Scientist: The target is glutathione S-transferase from Endopterygota: MTIDLYYLSLSPPSRAVILLTKALGIHLNLKVIDVSKGEQYKSKFIKMNPQHTVPTIDDNGFILTESRAIMGYLVDKYAKNDSLYPKDPKQRGIVDERLYFDLTRLYYNIFNAYIFIAFGMSNTVDDDKVKEVARAFEILNRYLEISEFVAGENLTIADFSIVISVGFAEIFGFDITAYDNVVDWYNRCKEALEKYGYEEINAPAELLGEWFRANSQ

The starting nanobody is: QVQLVETGGGLVQAGGSLRLSCAASGNLSRYFMSGWFRQAPGKQRELVAAISFNGTTSYADSVKGRFTISRDNTKGSVYLQMNSLKPEDTAVYYCAADRGFLIERPEEYWGRGTQVTVSS

All structures and binding effects here are predicted rather than measured.

What does S58A/E104T/R105K, spanning CDR2 and CDR3, do in the first trial?

Colleague: It is predicted to destabilize the complex strongly. The binder's Glu104 normally forms a salt bridge with target Arg68 and hydrogen-bonds to target Ser67. Shorter, neutral threonine probably cannot replace it, but the variant cannot be placed reliably, and no substitution is isolated. The starting design remains the incumbent.

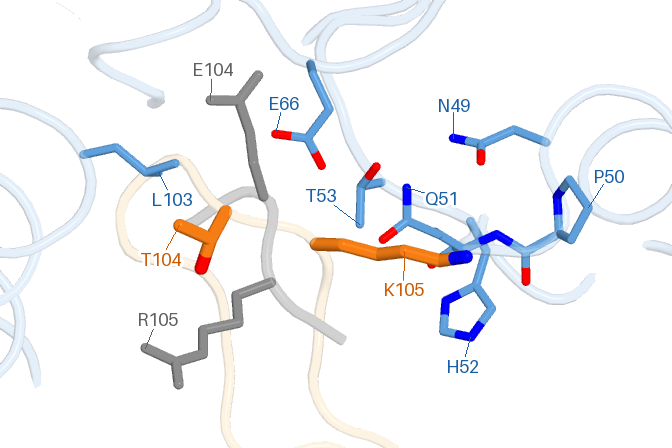
E104T/R105K laid onto the earlier pose near target His52, Glu66 and Leu103, with old side chains gray, new ones orange and target residues blue. Throughout, dashed lines are the polar contacts of just the one model drawn; the text goes by what most predictions agree on, which may be fewer bonds.

Scientist: What about G100R/E104D, both in CDR3?

Colleague: Destabilization is predicted, so neither is kept. Aspartate preserves Glu104's charge with less reach, while arginine adds bulk where Gly100 has no steady contact. Either could matter, and the new geometry is uncertain.

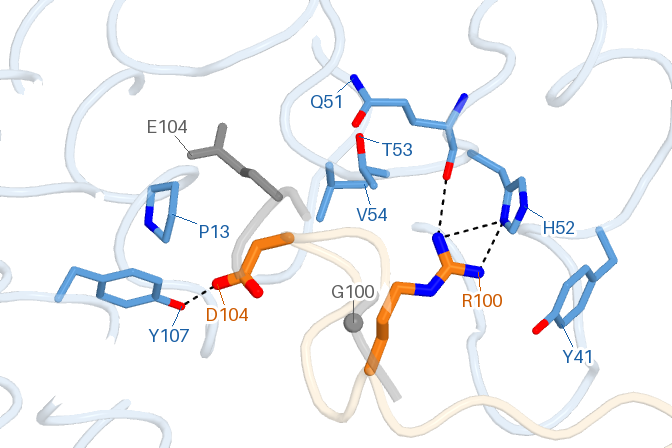
G100R/E104D near target Pro13, Tyr41, His52 and Tyr107.

Scientist: And M33T/S58N/I103S, one in each CDR?

Colleague: Together they are predicted to stabilize the complex, giving a new incumbent. Thr33 keeps methionine's contact with target Tyr41 and adds a hydrogen bond to target Gln40. Binder Ser52 also gains bonds to the target backbone. These gains may outweigh Asn58 losing serine's bond to target Lys37, and Ser103 retaining only Phe111 of isoleucine's aromatic target partners.

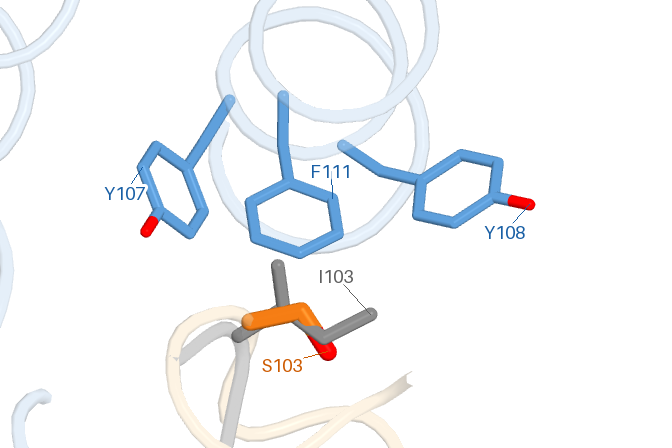
I103S beside target Tyr107, Tyr108 and Phe111.

Scientist: How does T56G in CDR2 fare?

Colleague: It is predicted to stabilize the complex and carries forward. Threonine bonds to the target's Ser36 backbone and rests against its Lys37, whereas glycine only grazes Ser36. The contacts don't explain the gain, although binder Asp98 regains contact with target Tyr41.

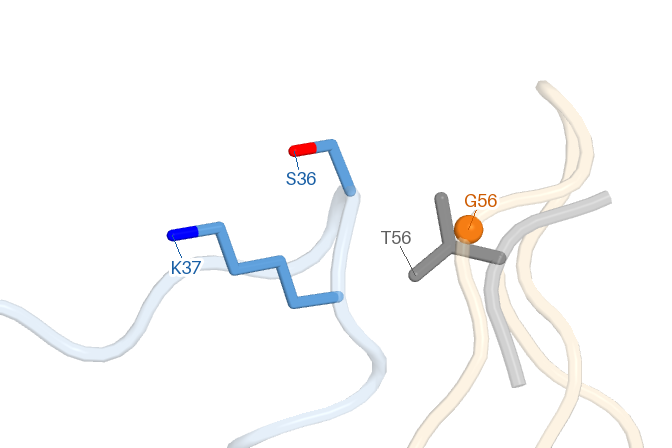
T56G beside target Ser36 and Lys37.

Scientist: And E108D in CDR3?

Colleague: The prediction is a more stable complex, so it stays. Both acids hydrogen-bond to target His52, but aspartate also nestles against it, suggesting that the shorter chain fits better.

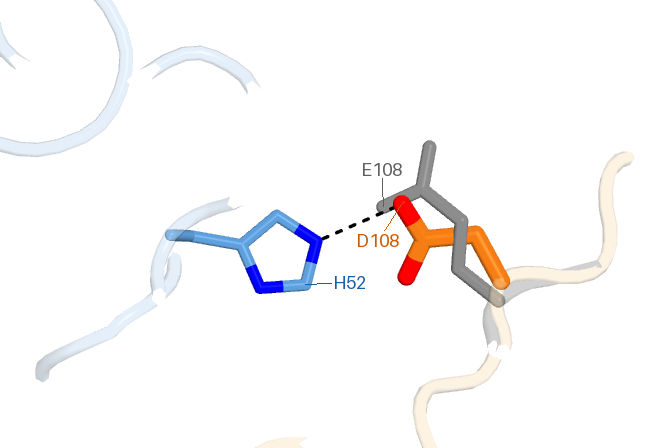
E108D beside target His52.

Scientist: What happens with G35E/G56S/R105K, across the three CDRs?

Colleague: A large destabilization is predicted, and the incumbent stands. Gly35 lies close to target Tyr41, where a charged glutamate may be hard to accommodate, and lysine may disturb Arg105's contact with target Tyr108. Without a dependable structure, both ideas are tentative.

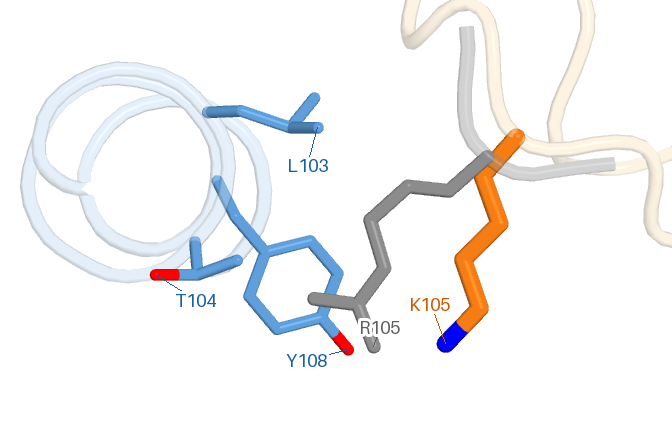
R105K near target Leu103, Thr104 and Tyr108.

Scientist: And A50L/F101L/R105V, in CDR2 and CDR3?

Colleague: That set is predicted to destabilize the complex greatly and is dropped. Leu50 reaches target Gly38, but Leu101 loses phenylalanine's contacts with target Ile33, Thr53 and Val54, and Val105 loses target Tyr108. Framework contacts with target Tyr41 and Ile46 also disappear, perhaps because the bulkier Leu50 shifts that face.

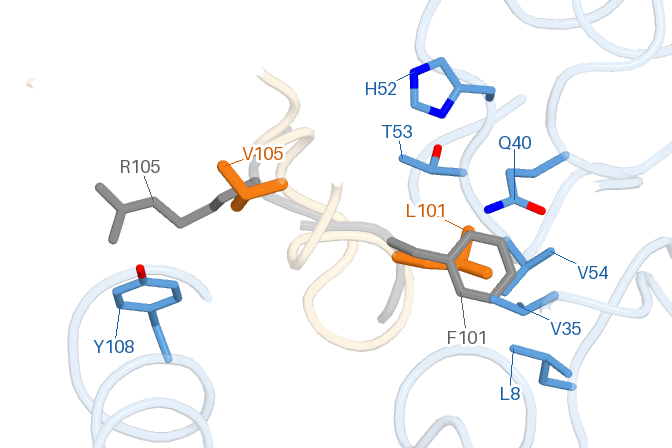
F101L/R105V near target Val35, Gln40, Val54 and Tyr108.

Scientist: What does E104S/R105M do?

Colleague: It is predicted to destabilize the complex, so the incumbent holds. Met105 preserves the contact with target Tyr108. Ser104 moves to target Leu103 and Tyr107, giving up glutamate's bonds to Ser67 and Arg68, which seems the likelier cost.

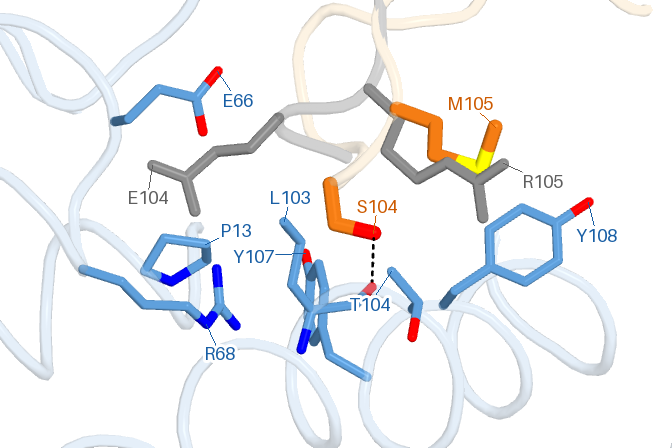
E104S/R105M near target Arg68, Leu103, Tyr107 and Tyr108.

Scientist: And F101G alone?

Colleague: Predicted stability is about unchanged, and Phe101 stays. Glycine gives up the ring's contacts, including target Val35, Gln40 and Val54, while binder Leu102 trades target Phe111 for Leu8. Even a well-surrounded side chain can apparently contribute little overall.

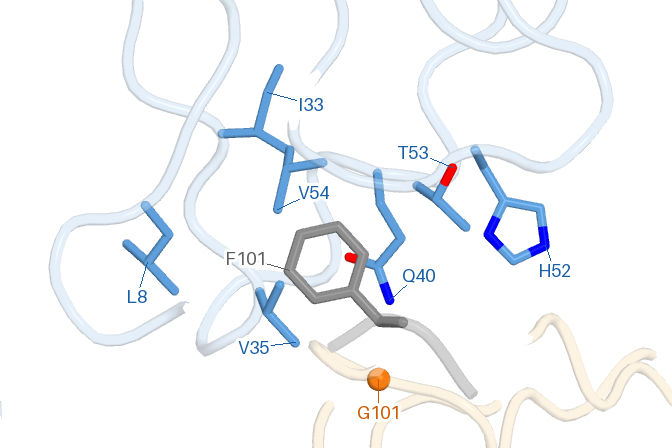
F101G near target Ile33, Val35, Gln40 and Val54.

Scientist: How about G35S/F101H/E104N?

Colleague: The complex is predicted to be strongly destabilized, so none is kept. The new contacts are uncertain. Asparagine cannot form Glu104's salt bridge with target Arg68, a plausible cause, although the polar replacements at binder positions 35 and 101 may contribute.

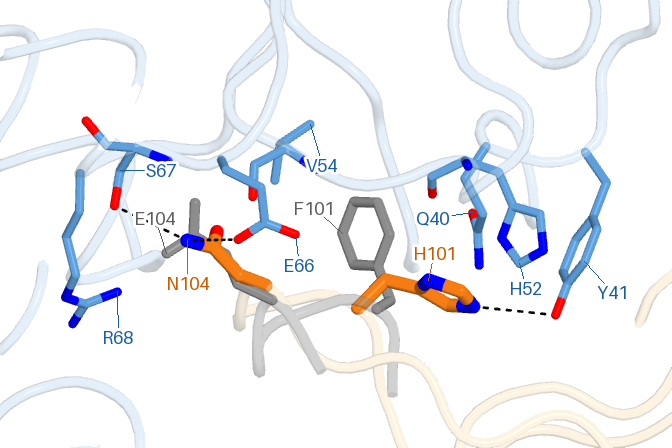
F101H/E104N near target Gln40, His52, Ser67 and Arg68.

Scientist: And D98L in CDR3?

Colleague: This substitution alone is predicted to destabilize the complex severely, so Asp98 stays. Aspartate hydrogen-bonds to target Gln40, uses its backbone to bond to target Tyr41, and lies against target His52. Leucine's placement is unresolved, but a hydrocarbon side chain probably suits this polar network poorly.

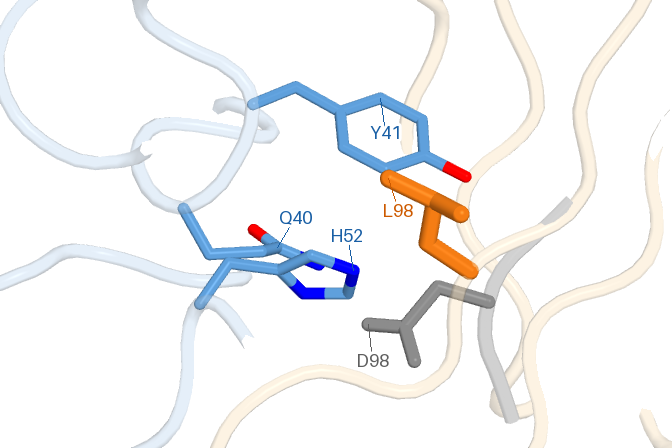
D98L laid onto the earlier pose beside target Gln40, Tyr41 and His52.

Scientist: What about L28T/F53Y, in CDR1 and CDR2?

Colleague: The pair is predicted to stabilize the complex and joins the incumbent. Neither residue at 28 steadily touches the target, and either ring at 53 meets target Val35, Ser36, Phe119 and Met121. These unchanged contacts leave the gain unexplained.

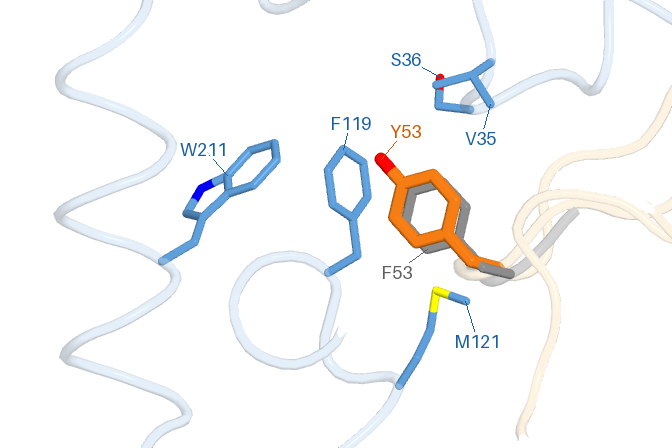
F53Y beside target Val35, Ser36, Phe119 and Met121.

Scientist: And S52A/L102A/R105Y, in CDR2 and CDR3?

Colleague: Stabilization is predicted, and all three carry forward. Where arginine leans only on target Tyr108, Tyr105 lies against the target's Leu103, Tyr107, Tyr108 and Phe111 and hydrogen-bonds to the backbone there. A ring bearing a hydroxyl plausibly suits that aromatic patch. Ala102 exchanges leucine's contacts for a backbone-to-backbone bond with target Val54, while Ala52 stays against target Ser36 and Lys37 without serine's hydrogen bond. Their contributions cannot be separated.

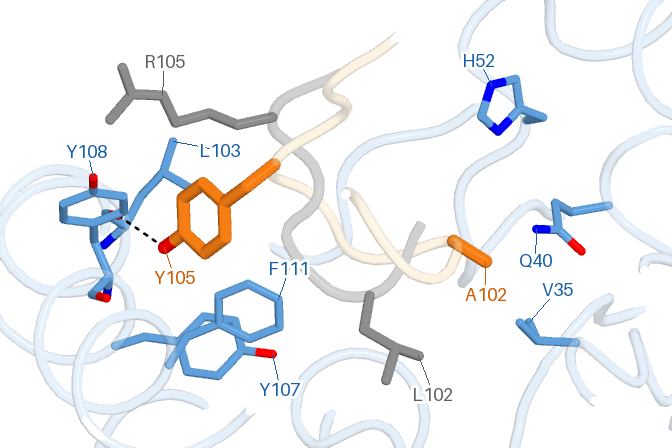
L102A/R105Y, with the old binder laid onto the new pose, near target Leu103, Tyr107, Tyr108 and Phe111.

Scientist: What does Y31I/T33V/G35V do in CDR1?

Colleague: It is predicted to destabilize the complex and is set aside. Ile31, like tyrosine, only brushes target Met121, and Val35 makes fuller contact with target Tyr41. Val33 resembles threonine in shape but lacks its hydroxyl, so the lost bond to target Gln40 may be the cost.

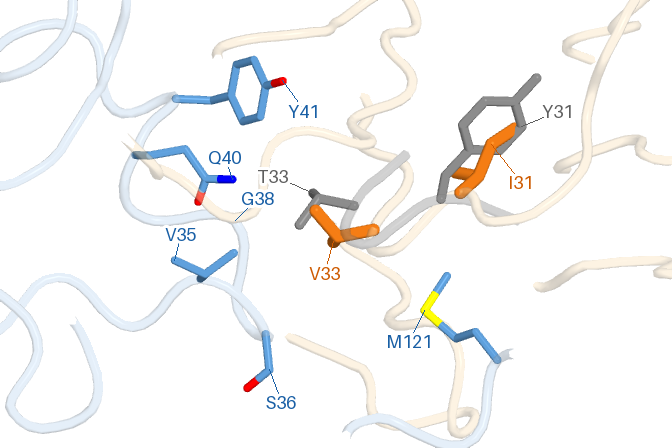
Y31I/T33V near target Gln40, Tyr41 and Met121.

Scientist: And T33M, restoring the starting residue?

Colleague: Reverting is predicted to destabilize the complex, so Thr33 stays. Methionine still touches target Tyr41 but loses the Gln40 bond, and framework contacts with target Ser43 and Ile46 go too. This isolated substitution supports a small hydrogen-bonding residue here.

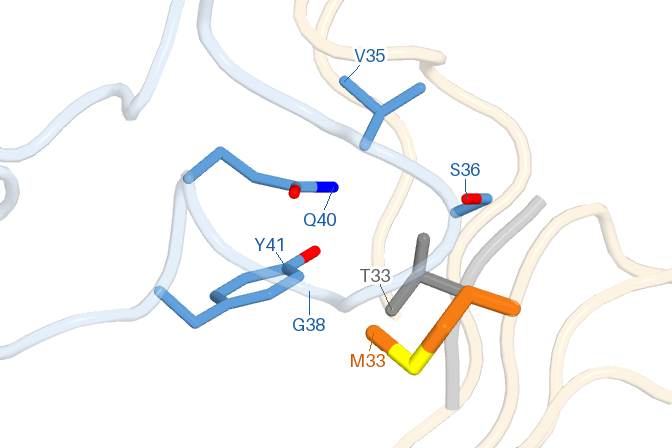
T33M beside target Gly38, Gln40 and Tyr41.

Scientist: Which design is best overall?

Colleague: The incumbent, carrying L28T/M33T/S52A/F53Y/T56G/S58N/L102A/I103S/R105Y/E108D, is predicted to form a far more stable complex than the starting design: QVQLVETGGGLVQAGGSLRLSCAASGNTSRYFTSGWFRQAPGKQRELVAAIAYNGGTNYADSVKGRFTISRDNTKGSVYLQMNSLKPEDTAVYYCAADRGFASEYPEDYWGRGTQVTVSS

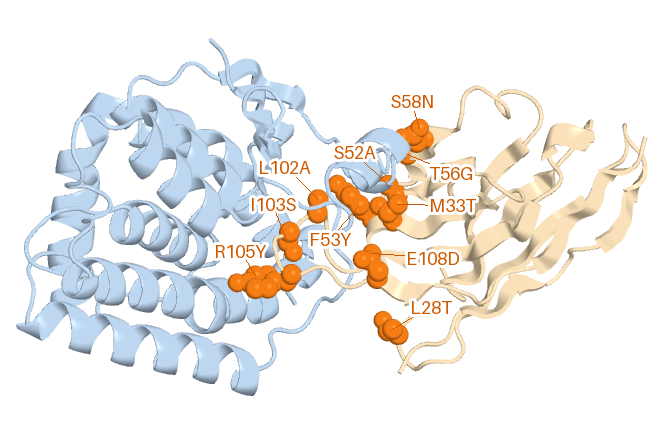
The final complex, with the target pale blue, the binder pale orange and side chains that differ from the start as orange spheres.

Scientist: What does this target want from a binder?

Colleague: The predictions favor short polar side chains around target Gln40, Tyr41 and His52, supplied by binder Thr33, Asp98 and Asp108, each supported by a single substitution. They also favor glycine at 56. With less certainty, because the substitutions come in groups, they favor a long acid at 104 to reach target Ser67 and Arg68, tyrosine at 105 against the aromatic helix, tyrosine at 53, and alanines at 52 and 102. The binder's ring at 101 appears dispensable in the setting tested.

They argue against hydrophobic replacements at binder positions 33 and 98. Every variant replacing Glu104 or enlarging Gly35 is also predicted to be less stable, although always alongside other substitutions.